Fitting a minibinder to an RNA 2',3'-cyclic phosphodiesterase

The surface this binder covers is a set of beta strands bordered by loops, rich in arginine and dotted with phenylalanine and glutamate. It belongs to our target, the RNA 2',3'-cyclic phosphodiesterase from Aminobacterium.

Target sequence: MSLFIRTFVCVELPEQHRRTLAVTLKSLKKNFSEIKWVSPQTLHLTLKFCGEQSEDTIGCFSSYIKEELQLRRLDPFLITLGSAGAFPSLKRPRTLWIGVTEGGDPLLSLVELVEKAGLRAGVEKEKRIFHPHLTLARIRPGTFVSPQLEEELGRQNFNSLSWKVSSIVLMKSELRPEGAQHTPLETYSL

The starting design, a helical minibinder of 63 residues: MIPGLTEKQNKEFLEFAREMVKYFKSEGASKSQTYFEIFEFAGRLGLKETSKYLKKKVDELLQ

Predicted structure:
Amino acid sequence: MSLFIRTFVCVELPEQHRRTLAVTLKSLKKNFSEIKWVSPQTLHLTLKFCGEQSEDTIGCFSSYIKEELQLRRLDPFLITLGSAGAFPSLKRPRTLWIGVTEGGDPLLSLVELVEKAGLRAGVEKEKRIFHPHLTLARIRPGTFVSPQLEEELGRQNFNSLSWKVSSIVLMKSELRPEGAQHTPLETYSL
Amino acid sequence: MIPGLTEKQNKEFLEFAREMVKYFKSEGASKSQTYFEIFEFAGRLGLKETSKYLKKKVDELLQ
Repeated sequence: MSLFIRTFVCVELPEQHRRTLAVTLKSLKKNFSEIKWVSPQTLHLTLKFCGEQSEDTIGCFSSYIKEELQLRRLDPFLITLGSAGAFPSLKRPRTLWIGVTEGGDPLLSLVELVEKAGLRAGVEKEKRIFHPHLTLARIRPGTFVSPQLEEELGRQNFNSLSWKVSSIVLMKSELRPEGAQHTPLETYSL
Repeated sequence: MIPGLTEKQNKEFLEFAREMVKYFKSEGASKSQTYFEIFEFAGRLGLKETSKYLKKKVDELLQ
């Protein structure tokens, strides 16, 4: 019986920026302890959520990503983080995130490439408009969310966090008691 | 009832899952993105691995 593995494709943060956001998350956790903030080690920008896929499908997908990157020959590019937001909304948040203010167009090109590789491998294509974001927290129903959360997030300046994207990663996600654990399956250079 | 979760955790999971299914459906999101968010939340409730029972419950919400 084939194993089914939950996977996604992402851009990772440079270690310096991960450390900067770790300080921010620590401060936010002190002021908003009802919210369980993500581990700094899991911070990433998702390009494609692949869901649970068989090992054979993941293998094909991985090969097709490599092929599409070689055909496209995308250059490394700059990305800059932007404003905070929430899904579904800041009034009833369930996922808190940071957006991207620079680098959205080349990120979209990467998404289109990864989506093409996914389609070739039989992975469901994403139909909605790409909204680049970095998840900070997932909020339990019934959690009290202080009205000051939006104000505090607005005081955080993420526009100084810019870096050159030169690789993407196919990640495995596994459930653990302390939260999801992410393990790289393959790294692709641009 | 999802095995491995308390009754309170089951209520939290189902409420979160329903809200995210509703939201992502209205946005036209893929099932893959919806699964990802729900299963990442399940990890926060302390589940060690995705179970067939958990996946079945999410599939019922997505139908």

Each round mutates the running best and compares the variant with it. All structures and changes in binding described here are predictions, not measurements.

Round 1: what do E12F and Y23T do together? In the binder's first helix, E12 forms a salt bridge with target R140, and Y23 rests against target F87 and P88.

Prediction: The pair is expected to hurt. The variant cannot be placed reliably on the target, so its contacts are unknown. Losing either the charge pairing or the aromatic packing could be responsible.

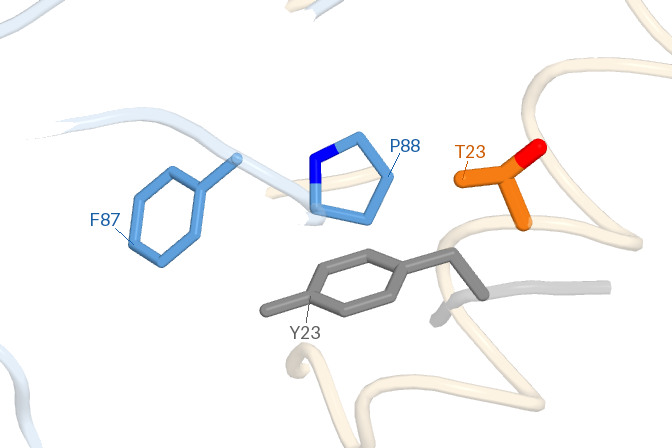
Y23T beside target F87 and P88, with the old side chain in gray, the new one in orange and target residues in blue. Here and below, any dashes link polar atoms that lie close in one sampled model; the text goes by what most predictions agree on, which may be fewer bonds.

Round 2: how about S30R with E37N? Binder S30, in the loop before helix 2, touches target E124 and hydrogen-bonds to E126. E37, in helix 2, pairs with target R138.

Prediction: This is a poorer predicted binder, with no dependable bound structure. Asparagine gives up the negative charge, and arginine may be too long for the serine's niche.

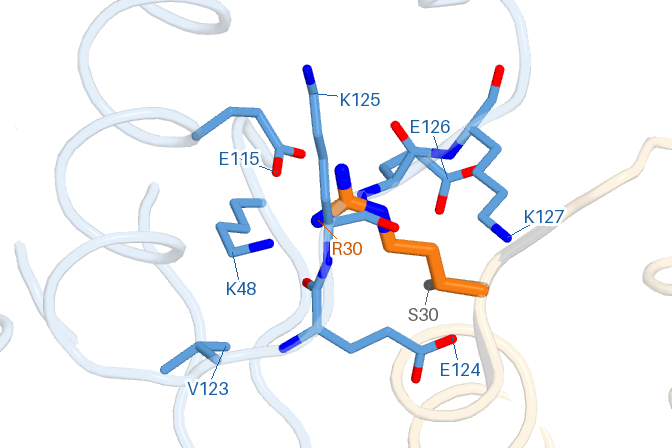
S30R, overlaid on the earlier pose, near target E115, E124 and E126.

Round 3: what happens with E37Q and E40K? Both binder glutamates form salt bridges with target R138. E40, a turn further along helix 2, also pairs with target R6 and hydrogen-bonds to S173.

Prediction: The variant is predicted to bind more weakly, and its placement is uncertain. Removing one negative charge and reversing another probably suits these arginines poorly.

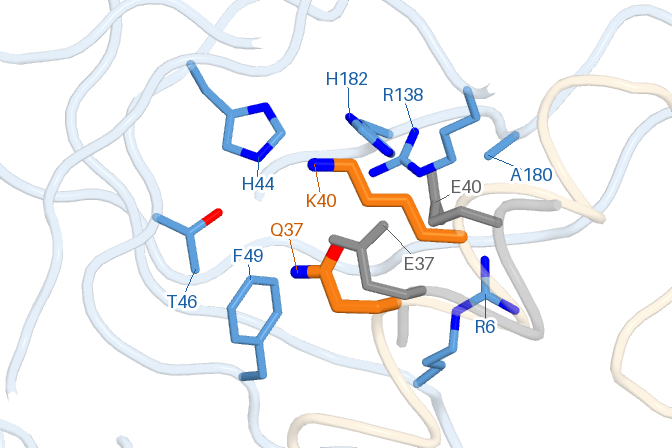
E37Q and E40K, overlaid on the earlier pose, near target R6, R138 and H182.

Round 4: what if we try S30L and E40D? Leucine replaces the serine that hydrogen-bonds to target E126, while aspartate shortens the acid that reaches target R6, R138 and S173.

Prediction: The combination is predicted to be deleterious, so the starting design remains the running best. With no trustworthy pose to inspect, the lost hydroxyl and the shorter reach are both plausible causes.

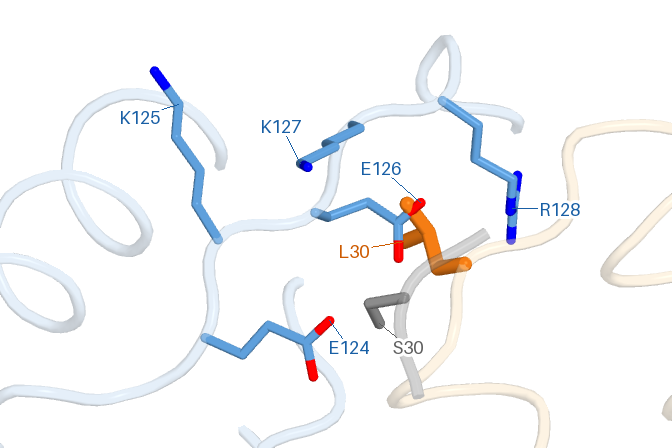
S30L, overlaid on the earlier pose, near target E124, E126 and R128.

Round 5: what does T50S do? Binder T50, in the loop after helix 2, only grazes target L175. Serine keeps its hydroxyl and drops a methyl group.

Prediction: T50S is predicted to be beneficial and joins the running best. S50 has no consistent contact with the target. Elsewhere, binder F24 now meets target F87 and binder E27 meets target R128, while binder Q33 loses its hydrogen bond to R128. The binder may settle differently, but the local contacts do not explain the gain.

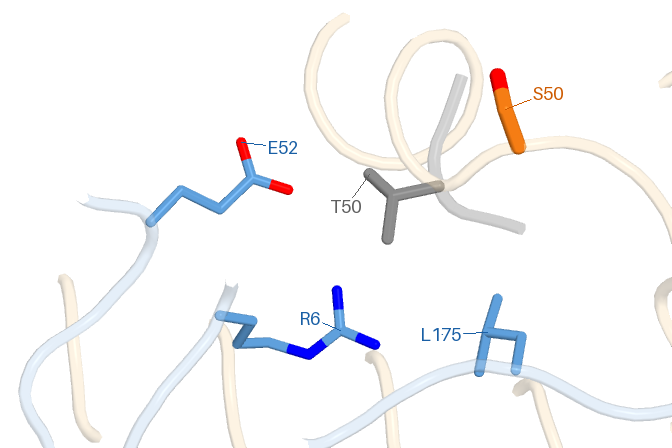
T50S with target R6, E52 and L175.

Round 6: how do R44E and S51A fare? In the running best, R44 on helix 2 lies against target K36, and S51 on helix 3 hydrogen-bonds to target E52.

Prediction: This variant is predicted to bind more tightly, and both mutations are carried forward. E44 still touches K36, and A51 brushes target L175. Binder G28 loses a backbone hydrogen bond with target R128, and binder E40 loses its salt bridge with target R138. An acid probably suits the positive patch around K36 better than arginine does, although its effect cannot be separated from that of S51A.

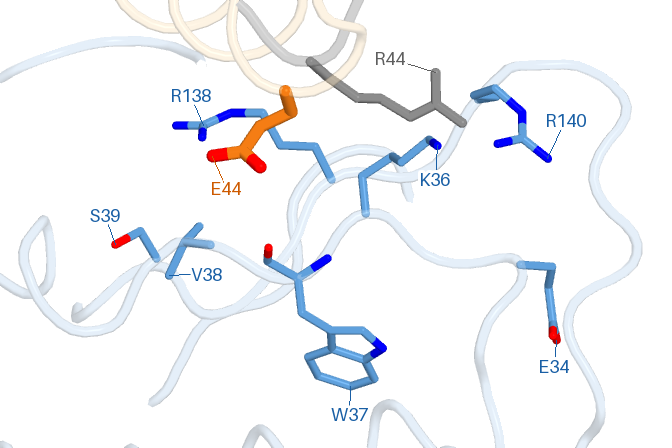
R44E with target K36, R138 and R140.

Round 7: what does S30R do alone? The binder's serine still sits against target E124 and hydrogen-bonds to E126.

Prediction: It is expected to hurt, and it is dropped. The arginine forms a salt bridge with target E115, hydrogen-bonds to the backbone of target E126 and R128, and lies along I129 and F130. However, binder A29 loses contact with target R128, and binder S32 with target C50 and G51. Accommodating the long side chain seems to displace its neighbors, a reminder that new contacts need not add up to a gain.

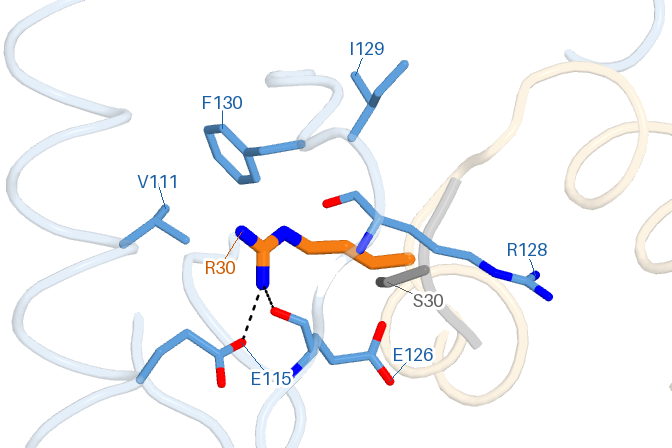
S30R near target E115, E126, R128 and I129, with the old binder overlaid on the new pose.

Round 8: what is the effect of E19D? From helix 1, binder E19 forms salt bridges with target R92 and R94.

Prediction: The mutation is predicted to be neutral, and the running best keeps E19. Aspartate holds the same salt bridges, and binder E15 picks one up with target R92. These flexible arginines can apparently meet an acid of either length.

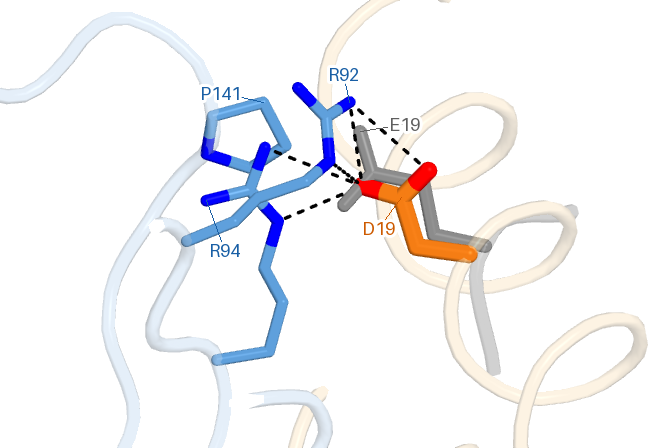
E19D with target R92, R94 and P141.

Round 9: and if E19D comes with E37G? Binder E19 pairs with target R92 and R94, while E37 hydrogen-bonds to target T95 and pairs with R138.

Prediction: The result is a far poorer predicted binder that cannot be positioned with confidence. Since E19D alone changes little, E37G is the likely cause. Glycine removes the side chain that reaches R138 and may also loosen helix 2.

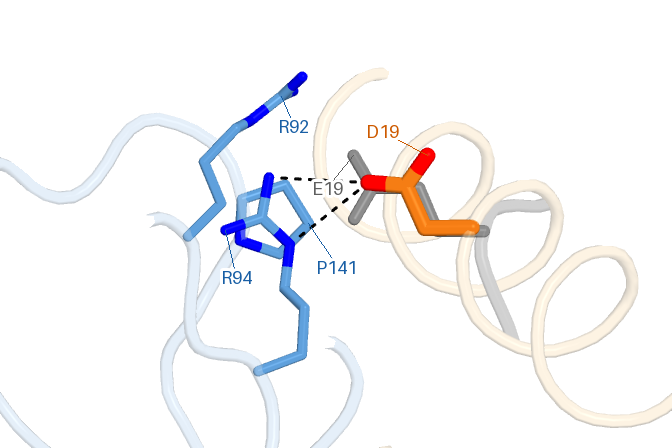
The E19D mutation of this pair, with target R92, R94 and P141.

Round 10: what about E37Q with G43T? Binder E37 engages target T95 and R138. G43, further along helix 2, makes only faint contact with target L175, G179 and A180.

Prediction: The pair is predicted to be strongly deleterious, and no reliable pose emerges. Glutamine keeps the shape of glutamate without the charge. Threonine may contribute, but every variant that removes E37 fares worse, which suggests that its charge matters.

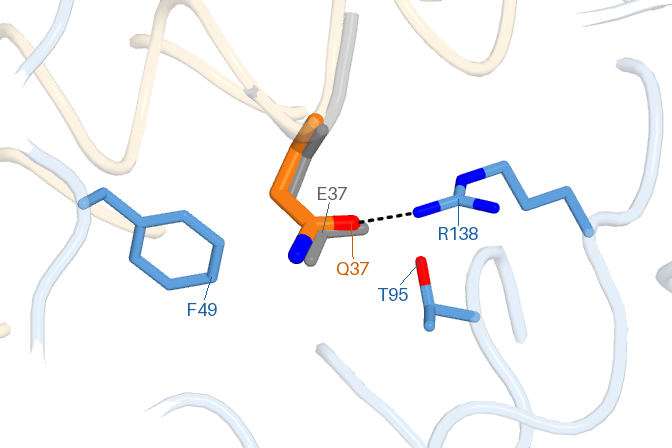
E37Q with target F49, T95 and R138.

Round 11: how does E19D do alongside F24I? Both positions are in the binder's first helix, where E19 pairs with target R92 and R94, and F24 leans on target F87.

Prediction: This variant is predicted to bind much more tightly and becomes the running best. D19 keeps its salt bridges and nestles against those arginines. I24 contacts target R128, binder M20 takes over at target F87, and binder G28 gains a backbone hydrogen bond with target I129. Binder A29, S30 and S32 give up some contacts.

Because E19D alone is predicted to be neutral, F24I probably drives the gain, perhaps with help from D19. The smaller hydrophobic side chain may let the helix and the following loop fit the target more closely.

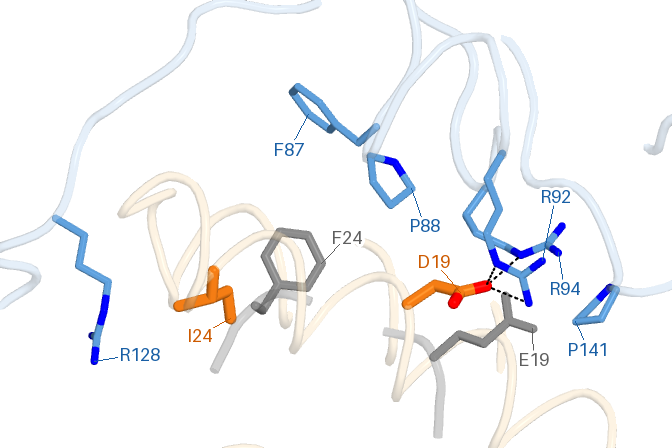
E19D and F24I with target F87, R92, R94 and R128.

Round 12: what does G28P do? This glycine in the binder's loop shares a backbone hydrogen bond with target I129.

Prediction: Binding is predicted to be weaker, so glycine stays. Proline keeps the bond and adds contact with I129, and the backbone of binder I24 gains a hydrogen bond to target R128. The contacts therefore do not explain the loss, though the rigid ring may strain the loop.

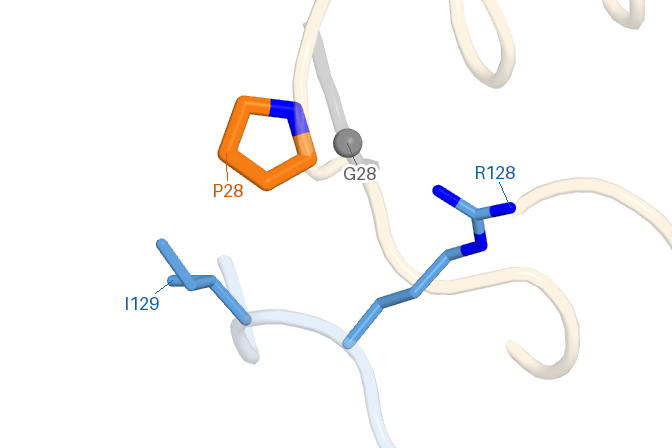
G28P with target R128 and I129.

Round 13: what comes of G43Y and K48H? Binder G43 skims the target from L175 to G179, and K48, in the loop after helix 2, rests on target P177.

Prediction: Together they are predicted to be neutral, and neither is kept. Y43 lies against target R6, S173, E174, L175 and A180 and hydrogen-bonds to the S173 backbone. H48 leaves P177 and only grazes L175. A gain and a loss may cancel, or neither may matter much.

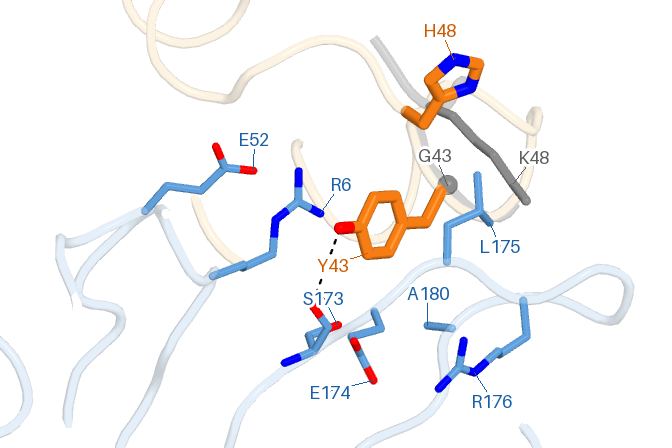
G43Y and K48H with target R6, S173, L175 and A180.

Round 14: how about E27K with Y53E? Binder E27, at the end of helix 1, just reaches target I129. Y53, in helix 3, has no lasting contact with the target.

Prediction: Binding is expected to stay about the same, and the running best is unchanged. K27 touches I129 just as lightly, and E53 finds no steady partner. Charge probably matters little at these peripheral positions.

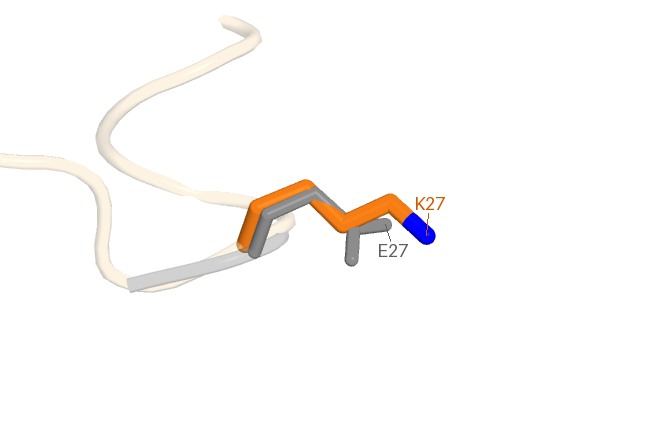
E27K, with no target residue near enough to draw.

Round 15: what do S32Y and Q33K do near the start of helix 2? Binder S32 hydrogen-bonds to target E126 and to the backbone of F49. Q33 sits against target F130, H131 and H133 and hydrogen-bonds to the H131 backbone.

Prediction: The pair is expected to hurt badly and is not kept. Y32 spreads across target F49, C50, G51, V123 and E124, while K33 leaves the histidines for F49 and lies near the positive charge of target R128. Binder helix 1 also loses contacts with target R92 and R94. Bulk, repulsion or both may shift the whole binder.

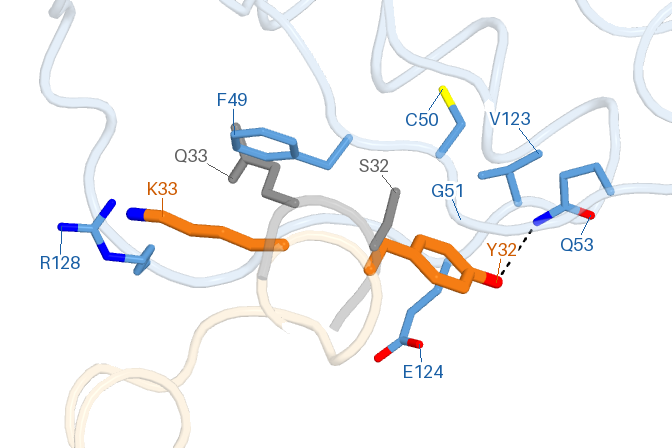
S32Y and Q33K near target F49, E124 and R128, with the old binder overlaid on the new pose.

The best design overall comes from round 11. It carries E19D, F24I, R44E, T50S and S51A, has a confidently modelled interface, and is a far better predicted binder than the start.

Its sequence: MIPGLTEKQNKEFLEFARDMVKYIKSEGASKSQTYFEIFEFAGELGLKESAKYLKKKVDELLQ

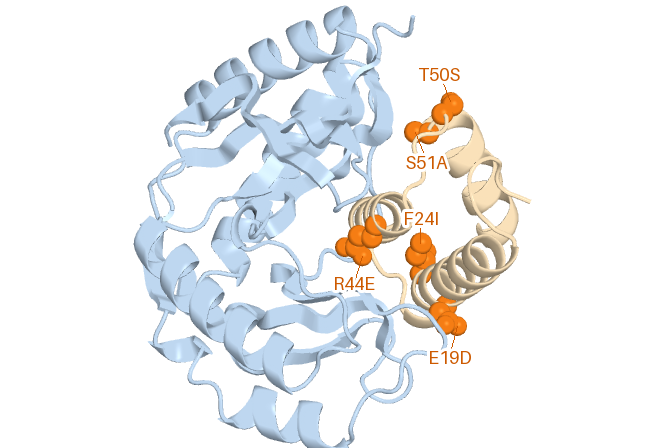
The final complex, with the target in pale blue, the binder in pale orange and the side chains that differ from the start as orange spheres.

So what does this target want? The predictions favor acids facing its arginines. In the final model, binder E37 and E44 pair with target R138, E15 and D19 with target R92 and R94, and E12 with target R140. The case is strongest for glutamate at 37, while position 19 accepts either acid. E40, which hydrogen-bonds to target S173 and H182, also looks worth keeping, though it is never mutated alone.

They also favor hydrophobic side chains of a fitting size. Binder M20 and Y23 cover target F87, binder Y35, F36 and F39 gather around target F49, and isoleucine appears preferable to phenylalanine at 24, beside target R128. Where the first two helices join, the favored residues are small or uncharged and polar: G28, S30, S32 and Q33, all hydrogen-bonding to the target's backbone.

The predictions argue against removing the acids of helix 2, placing proline at 28, and adding bulk or positive charge around positions 30 to 33, even when the larger side chain makes new contacts of its own.